Editing an antibody Fv against a Rop-like protein

A histidine sits among the charged and nonpolar side chains of a helical site on the target, a Rop-like protein from Verrucomicrobiota. Every structure here was computed, and every verdict on binding is a prediction from a modeled interface, not a measurement.

Target sequence: MDRPAAIAQIREAAKNIALQFMKIHPALPGLNDAETMGDCIKALHEMTVQIEIIKKKVGKLERQDDSTIL

Starting antibody Fv: VH: QVHLVQSGAEVKEPGSSVTVSCKASGGDDIGIKISWVRQAPGQGLEWMGGIWILLDVATSAQRFQGRVTFTADESTTTVYMDLSSLRSDDTAVYYCAREGERPGSRGGPVPASYFDSWGQGTLVTVSS VL: EIVMTQSPATLSLSSGERATLSCRASRSVYNMLAWYQQKPGQAPRLLIYDASNRATGFSARFAGSGSGTEFTLTISSLQSEDSAIYYCQQYVDKNQLTFGQGTKVEIK

Computed backbone of the complex, before any changes:
């Protein structure tokens, strides 16, 4: 697998993970416990930031490759 | 501070489609979620949906499902709202708005879906 | 869908009076309730978040209170620049955000 294909696979997998987070959000109010809901919202946010960091890192690498092509 | 600039006013015929753009600037690109809120003349605010720019993940309000699409261009930090099958009651000002962050008690700010930054608005007029 | 109901529709008061605006949710939204001020020809402006926290740039004359299903915005001494439409908004359902219909505040 070459680097462009690897970047594309990582982006697609990251998007699919984020879509699963969107399924958790609407269920949280049904816990009927404000503290647990708040803790879960914070955990979901932290995970979302990490997925965004992955996407940003591979995007930066892709831009570097495009800049160095002879 | 994130600054939001929208595309200009549009006049459309019934049955056509419109694309409104919203460029975000003045912040980092991590954690940026942009929502769209419309306001018909003399009416209240109606949330349409939104998108995370970097994740490219969108949600739509149920009443617009099948007619609205949100897309993002990460490289320009720009989001797009496409509304299809336009009707005269789609005449409104369309705002983009950024989700705010509340101070967290531990581990930093926590996002919340209130809107602390708004674009200038884009009037879309659907002729009757 | 969580329905947000504001009352009154219009509130006409004299300068210096106390304005009281009500917002009711069809189910509990906890403290996840914001208020916005909108003046003619302008975008809405965040006024209150998390039911009671005042946004930067607003006077202490503005106070939010309530939790669960019933919320109040109070303007303790109404000024001419407070003439606007005020909206409440819930964000407990992240996939279906809803606004109240608005309360117009007018200075006689």
């Amino acid at each position: 697998m070459d680097r462009p294909a690897a970047i594309a696979q990582i982006r697609e997998a990251a998007k699919n993970i984020a879509l699963q987070f969107m399924k958790i959000h609407p269920a949280l109010p049904g816990l009927n416990d404000a503290e647990t809901m708040g803790d879960c919202i914070k955990a979901l946010h932290e995970m979302t930031v990490q997925i965004e960091i992955i996407k940003k890192k591979v995007g930066k690498l892709e831009r570097q490759d495009d800049s160095t092509i002879l | 501070q994130v600054h939001l600039v929208q595309s200009g006013a549009e006049v459309k015929e019934p049955g056509s489609s419109v694309t409104v753009s919203c460029k975000a600037s003045g912040g980092d690109d991590i954690g940026i979620k942009i929502s769209w809120v419309r306001q018909a003349p003399g009416q209240g605010l109606e949330w349409m949906g939104g998108i995370w720019i970097l994740l490219d993940v969108a949600t739509s309000a149920q009443r617009f499902q099948g007619r609205v699409t949100f897309t993002a261009d990460e490289s320009t930090t720009t989001v797009y709202m496409d509304l299809s099958s336009l009707r005269s009651d789609d005449t409104a000002v369309y705002y983009c708005a950024r989700e705010g962050e509340r101070p967290g008690s531990r581990g930093g700010p926590v996002p919340a879906s209130y809107f602390d930054s708004w674009g200038q608005g884009t009037l879309v007029t659907v002729s009757s | 869908e969580i329905v947000m109901t504001q009352s009154p529709a219009t509130l006409s008061l004299s300068s210096g009076e106390r304005a009281t605006l009500s917002c009711r949710a069809s189910r509990s939204v906890y403290n996840m309730l914001a208020w916005y001020q909108q003046k003619p020809g302008q975008a809405p402006r965040l006024l209150i978040y998390d039911a009671s926290n005042r946004a930067t740039g607003f006077s202490a004359r503005f106070a939010g209170s309530g939790s669960g299903t019933e919320f109040t915005l109070t303007i303790s001494s109404l000024q001419s620049e407070d003439s606007a439409i005020y909206y409440c908004q819930q964000y407990v359902d992240k996939n279906q955000l809803t606004f109240g219909q608005g309360t117009k505040v007018e200075i006689k």

Numbering is sequential along each chain. At the start, heavy-chain CDR-H3 lay against that histidine, target His45. CDR-H1 and CDR-H2 met target Lys15, Met22, Glu52, Lys55 and Lys56, while the light chain covered the patch around target Met37.

Trial 1 combined heavy-chain Asp56Asn and Gly107Val with light-chain Tyr30Trp and Asp93Tyr. Heavy-chain Asp56 had held target Lys15 through a salt bridge and a backbone hydrogen bond, and light-chain Tyr30 had rested on target Ala34 and Met37. The other two had only grazed the target. Predicted affinity fell sharply. No reliable pose emerged, though losing the charge pair was a plausible cause.

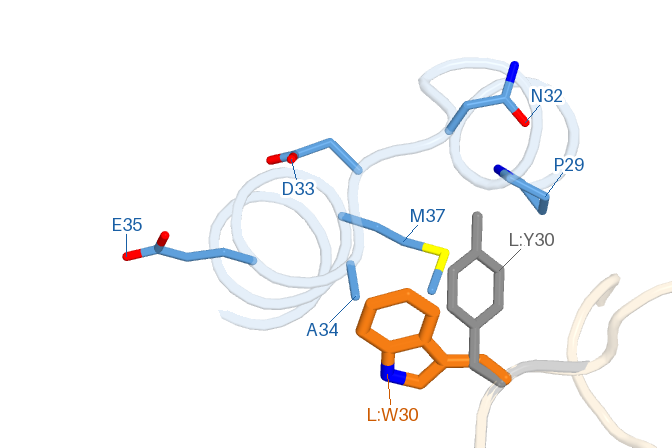
Light-chain Tyr30Trp is overlaid on the earlier pose, with the old side chain gray, the new one orange and target residues, including Ala34 and Met37, blue. These views use one predicted model apiece and draw its polar contacts as dashes; the text follows the consensus of the predictions, so the two can differ.

Trial 2 made heavy-chain Gly31Ser and Asp56Phe and light-chain Met32Thr. The glycine had a backbone hydrogen bond to target Glu52, the aspartate paired with target Lys15, and the methionine brushed target Met37 and Ile41. The variant was predicted to bind much more weakly. Its placement was uncertain, but phenylalanine cannot form a salt bridge, which may have contributed.

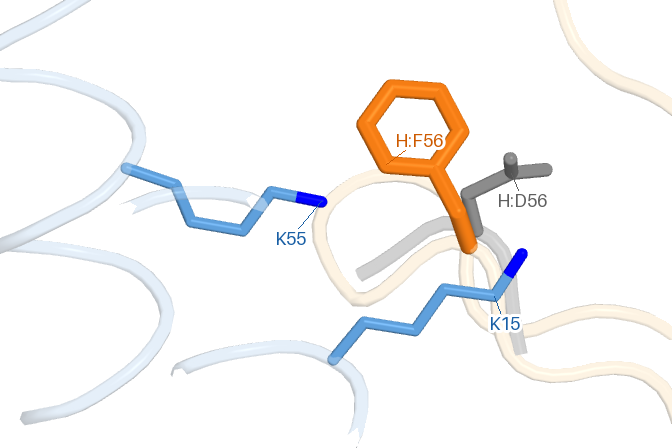
Heavy-chain Asp56Phe is laid onto the earlier pose beside target Lys15 and Lys55.

Trial 3 tested heavy-chain Gly31Val and Leu54Gln with light-chain Val92Phe. Both heavy-chain residues had contacted target Glu52, the leucine also making a backbone hydrogen bond to target Lys55, and the valine had sat against target Pro29 and Met37. Predicted affinity fell steeply, leaving no trustworthy pose. Larger side chains may have crowded the glycine and valine positions.

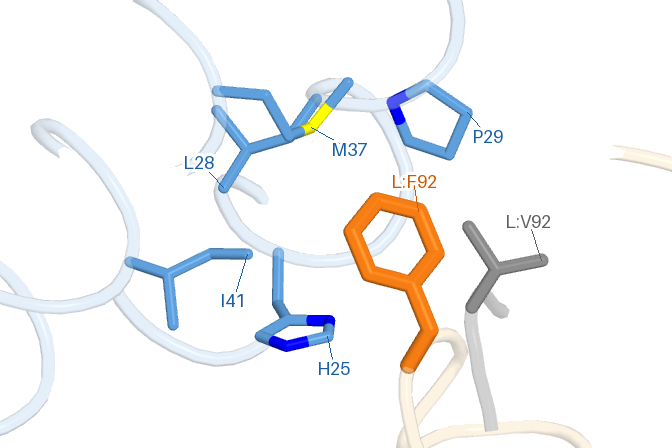
Light-chain Val92Phe is shown near target Pro29, Met37 and Ile41.

Trial 4 brought heavy-chain Ile30Asn, Trp52Tyr and Pro111Ser together with light-chain Tyr30Thr. In that order, the old residues had covered target Glu52 and Lys56, Met22, His45, and Ala34 and Met37. This design was predicted to bind more weakly and could not be placed with confidence. Every edit reduced nonpolar surface, so thinner packing was a reasonable guess.

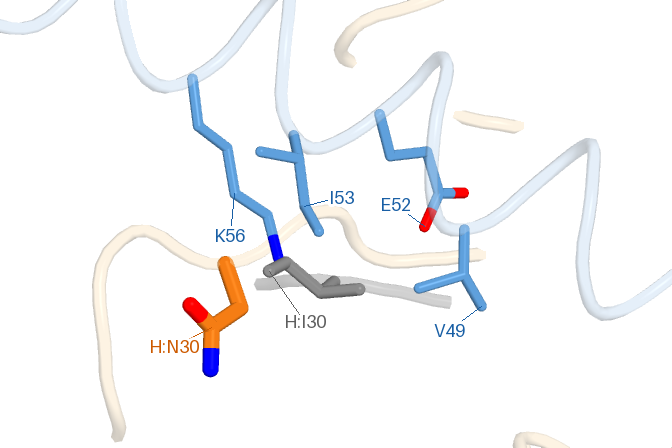
Heavy-chain Ile30Asn appears with target Val49, Glu52, Ile53 and Lys56.

Trial 5 introduced heavy-chain Leu55Arg, Asp56Glu and Pro111Ala, plus light-chain Met32Leu. Heavy-chain Leu55 had nestled against target Ala18, Ile51 and Glu52, next to the aspartate's bridge to target Lys15. The proline had met target His45, and the methionine had made only light contact. A large fall in predicted affinity followed, without a dependable pose. Arginine probably suited neither the nonpolar patch nor the target lysines beside it.

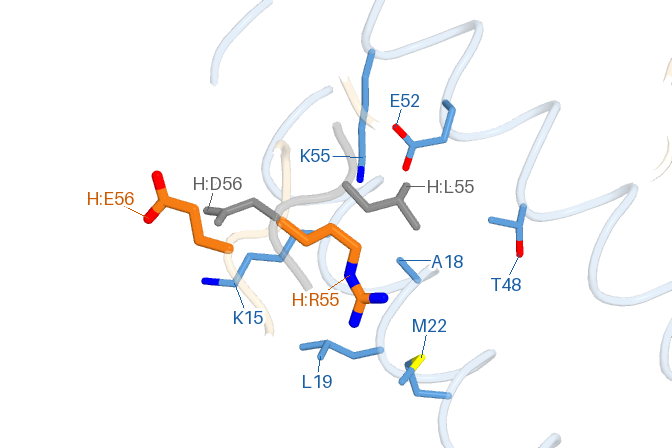
Heavy-chain Leu55Arg and Asp56Glu are drawn with target Lys15, Ala18, Glu52 and Lys55.

Trial 6 carried heavy-chain Asp56Val and Pro111Thr and light-chain Val92Tyr, at positions that had engaged target Lys15, His45, and Pro29 and Met37, respectively. It was predicted to bind far more weakly. With the pose unresolved, the missing carboxylate and the bulky tyrosine were both suspects.

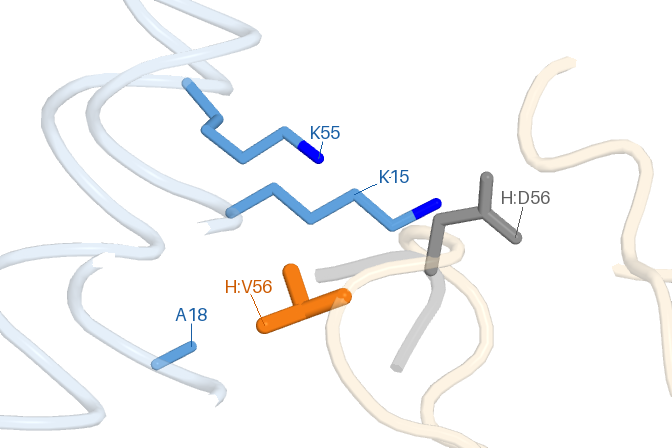
Heavy-chain Asp56Val is superimposed on the earlier pose near target Lys15, Ala18 and Lys55.

Trial 7 changed the third loop of each chain with heavy-chain Arg106Met and Pro109Phe and light-chain Lys94Ala. The arginine had a backbone hydrogen bond to target Lys42, the proline skimmed target His45, and the lysine leaned on target His25. Predicted affinity fell. No clear pose explained why, although alanine would offer the histidine less to lean on.

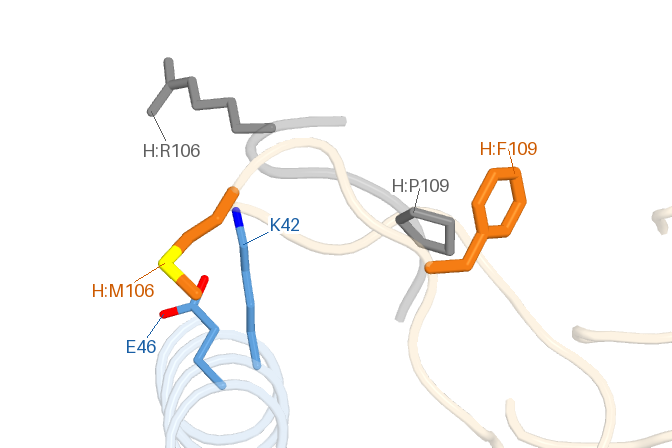
Heavy-chain Arg106Met and Pro109Phe are overlaid on the earlier pose by target Lys42 and Glu46.

Trial 8 paired heavy-chain Asp56Lys and Pro109Ser with light-chain Tyr30Phe and Val92Pro. The aspartate had bridged to target Lys15, the proline had grazed target His45, and both light-chain residues had touched target Met37. Predicted affinity dropped a long way. The geometry was uncertain, but putting a lysine opposite target Lys15 probably turned attraction into repulsion.

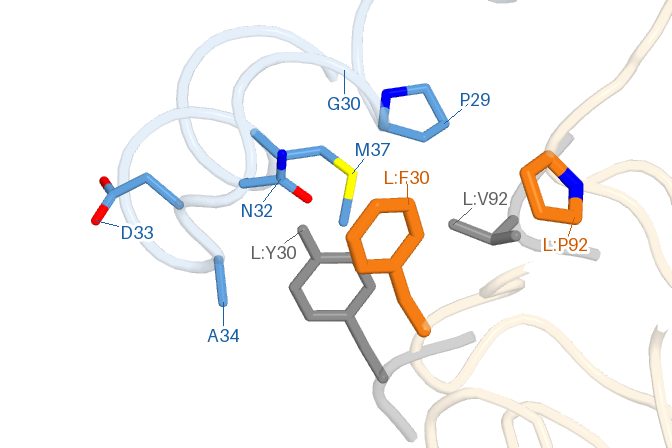
Light-chain Tyr30Phe and Val92Pro are shown with target Pro29, Ala34 and Met37.

Trial 9 made heavy-chain Gly31Asn and Pro111Ser and light-chain Asn95Trp. The first two positions had contacted target Glu52 and His45, while the third scarcely reached target Met22 and Pro26. The design was predicted to bind more weakly, with no settled pose. As in trials 2 and 3, a side chain at heavy-chain position 31 may have disturbed the backbone's approach to target Glu52.

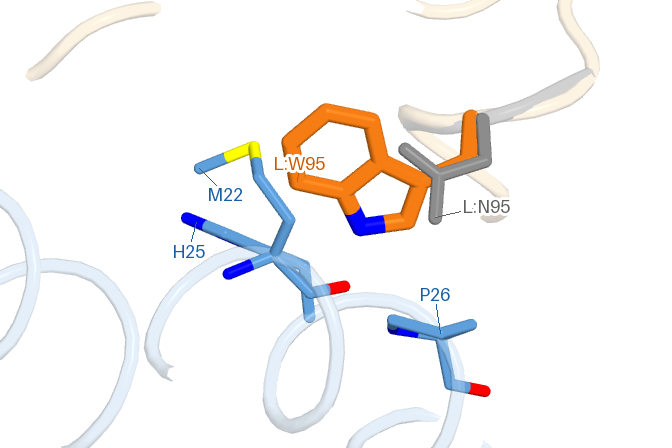
Light-chain Asn95Trp is laid onto the earlier pose beside target Met22, His25 and Pro26.

Trial 10 combined heavy-chain Thr59Leu and Pro111Leu with light-chain Met32Tyr and Asp93Trp. The proline had lain against target His45, and the others had glancing contacts with target Met22, Met37 and Ile41, and Pro26, respectively. Predicted affinity fell. Without a credible pose, the loss could not be traced to any one of the larger side chains.

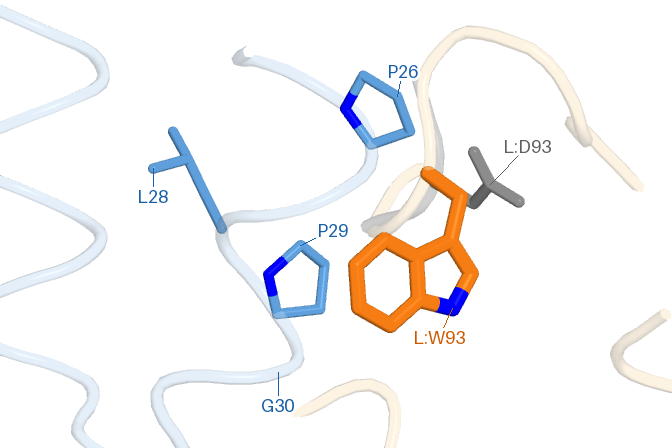
Light-chain Asp93Trp is superimposed on the earlier pose near target Pro26 and Pro29.

Trial 11 tested heavy-chain Asp56Trp, Gly107Glu and Pro109Ser, replacing the partner of target Lys15 and two residues that brushed target Lys42 and His45. The variant was predicted to bind much more weakly. It gave no reliable pose, but the large loss common to all the heavy-chain Asp56 variants so far pointed toward that residue's hold on target Lys15.

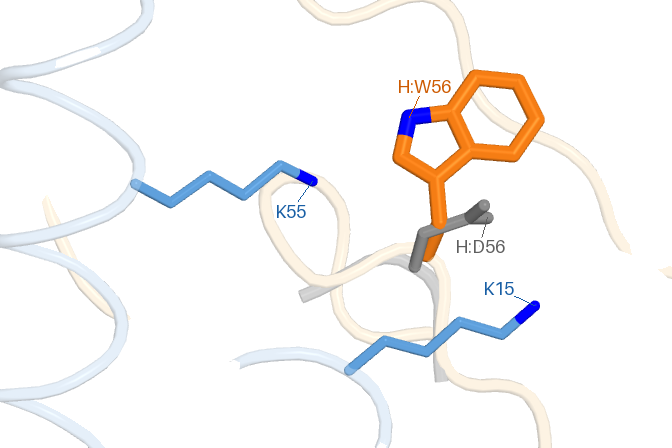
Heavy-chain Asp56Trp appears with target Lys15 and Lys55.

Trial 12 introduced heavy-chain Trp52Leu, Leu54Val, Pro109Lys and Pro111Leu. The tryptophan had rested on target Met22, the leucine had engaged target Glu52 and Lys55, and the prolines had faced target His45, the first only loosely. Predicted affinity rose sharply, and this design replaced the start as the running best. Heavy-chain Leu52 now met target Thr48, and heavy-chain Val54 kept the old contacts while adding target Lys56. Heavy-chain Leu111 lay on target His45, whereas the new lysine hardly touched the target. Nearby, heavy-chain Leu55 gained packing with target Ala14 and Lys55 but lost target Ala18 and its backbone hydrogen bond to target Lys55. Heavy-chain Val57 gained target Lys15, and heavy-chain Ile30 lost target Glu52. Smaller side chains may have let CDR-H2 settle closer to the helices, though no edit was isolated.

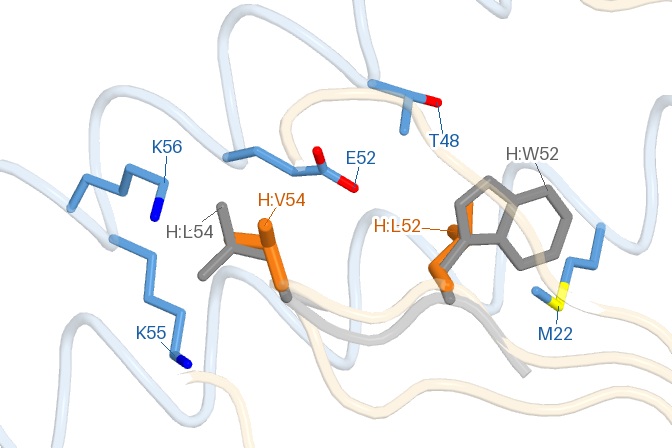
Heavy-chain Leu54Val and Trp52Leu are drawn with target Met22, Thr48, Glu52, Lys55 and Lys56.

Trial 13 added heavy-chain Asp29Thr and Glu101Ile and light-chain Tyr30Phe. In the running best, the aspartate formed a salt bridge with target Lys56 and the glutamate a hydrogen bond with target His45. The tyrosine bonded to the backbone of target Pro29 while covering target Ala34 and Met37. The result was predicted to bind more tightly, and all three edits were carried forward. The threonine hydrogen-bonded to target Lys56, the isoleucine pressed against target His45, and the phenylalanine kept the tyrosine's packing. Heavy-chain Ile30 also regained target Glu52. Nonpolar cover for the histidine ring may have outweighed the polar contacts given up.

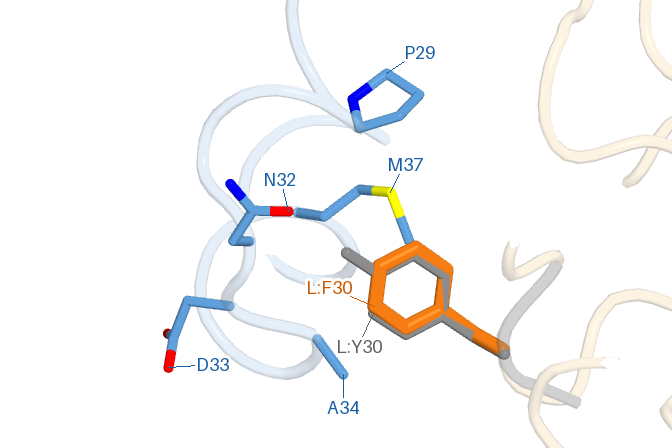
Light-chain Tyr30Phe is shown beside target Pro29, Ala34 and Met37.

Trial 14 made heavy-chain Ile30Glu, Gly108Lys and Lys109Arg. The isoleucine had fitted against target Val49, Glu52 and Lys56, while the other two only skirted target Lys42 and its neighbors. Predicted affinity fell far below that of the running best. The glutamate and new lysine made little contact, though the arginine gained a backbone hydrogen bond to target His45 and heavy-chain Thr59 reached target Met22. Heavy-chain Thr29, Leu52 and Val57 lost their respective contacts with target Lys56, Thr48 and Ala18. A carboxylate next to target Glu52 probably swapped useful packing for repulsion.

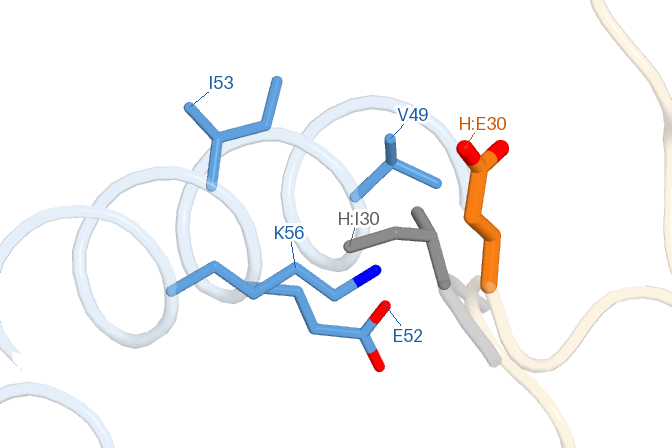
Heavy-chain Ile30Glu appears among target Val49, Glu52, Ile53 and Lys56.

Trial 15 combined heavy-chain Leu52Tyr, Asp56Glu and Arg106Asp with light-chain Asn95Phe. The leucine had touched target Thr48, the aspartate had held target Lys15, and the arginine by now bridged target Glu35 and Asp39. The asparagine had grazed target Met22 and Pro26. This variant was predicted to bind more weakly. The tyrosine covered target Met22 and Thr48, and the phenylalanine target Met22 and Pro26. The glutamate paired with target Lys55 instead of Lys15, the new aspartate paired with target Lys42, and heavy-chain Val57 lost target Lys15 and Ala18. The added packing apparently did not repay the rearranged salt bridges.

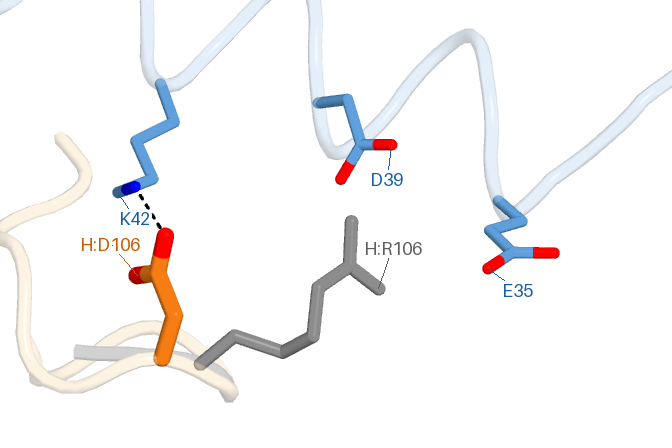
Heavy-chain Arg106Asp is drawn with target Glu35, Asp39 and Lys42.

Trial 16 tested heavy-chain Ile30Asn and Lys109Thr with light-chain Arg27Lys. The isoleucine had lain against target Val49, Glu52 and Lys56, the lysine had been marginal, and the arginine had no consistent contact. Predicted affinity fell heavily, and the pose was indeterminate. Another polar replacement for the isoleucine seemed the likeliest cause.

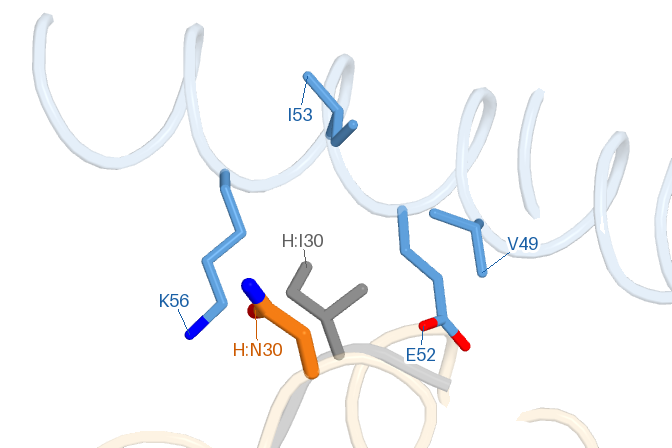
Heavy-chain Ile30Asn is overlaid on the earlier pose near target Val49, Glu52 and Lys56.

Trial 17 introduced heavy-chain Leu52Thr and Leu55Asn and light-chain Phe30Leu. The first leucine had met target Thr48, the second target Ala14, Ile51, Glu52 and Lys55, and the phenylalanine target Ala34 and Met37. The design was predicted to bind far more weakly. No firm pose emerged, but trimming three nonpolar contacts at once could account for the loss.

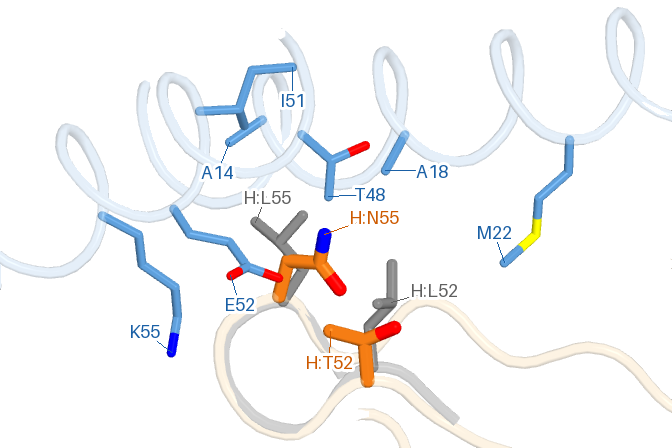
Heavy-chain Leu55Asn and Leu52Thr are laid onto the earlier pose by target Ala14, Thr48, Ile51 and Glu52.

The overall best was the design from trial 13, carrying heavy-chain Asp29Thr, Trp52Leu, Leu54Val, Glu101Ile, Pro109Lys and Pro111Leu and light-chain Tyr30Phe. It was predicted to bind much more tightly than the start, with moderate confidence in its modeled interface.

Final sequence: VH: QVHLVQSGAEVKEPGSSVTVSCKASGGDTIGIKISWVRQAPGQGLEWMGGILIVLDVATSAQRFQGRVTFTADESTTTVYMDLSSLRSDDTAVYYCAREGIRPGSRGGKVLASYFDSWGQGTLVTVSS VL: EIVMTQSPATLSLSSGERATLSCRASRSVFNMLAWYQQKPGQAPRLLIYDASNRATGFSARFAGSGSGTEFTLTISSLQSEDSAIYYCQQYVDKNQLTFGQGTKVEIK

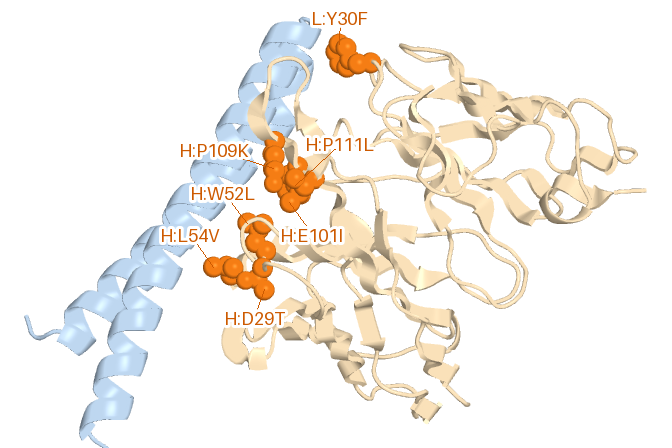
The final complex shows the target in pale blue and the binder in pale orange, with side chains that differ from the start as orange spheres.

Because edits always came in groups, preferences at single positions remain inferences. The predictions favored aliphatic heavy-chain residues along the helices: Ile30 against target Val49, Glu52 and Lys56, Leu52 on target Thr48, Val54 and Leu55 around target Glu52 and Lys55, and Ile101 and Leu111 on target His45. On the light chain, they favored aromatic Phe30 and compact Val92 around target Met37.

Among polar contacts, they favored a short acidic side chain, heavy-chain Asp56, facing target Lys15, where even glutamate appeared only in designs predicted to bind more weakly. They also favored keeping heavy-chain Gly31 by target Glu52 and heavy-chain Arg106 by target Glu35 and Asp39. They argued against polar or charged residues at heavy-chain positions 30 and 55, any side chain at heavy-chain position 31, and aromatic bulk at light-chain position 92.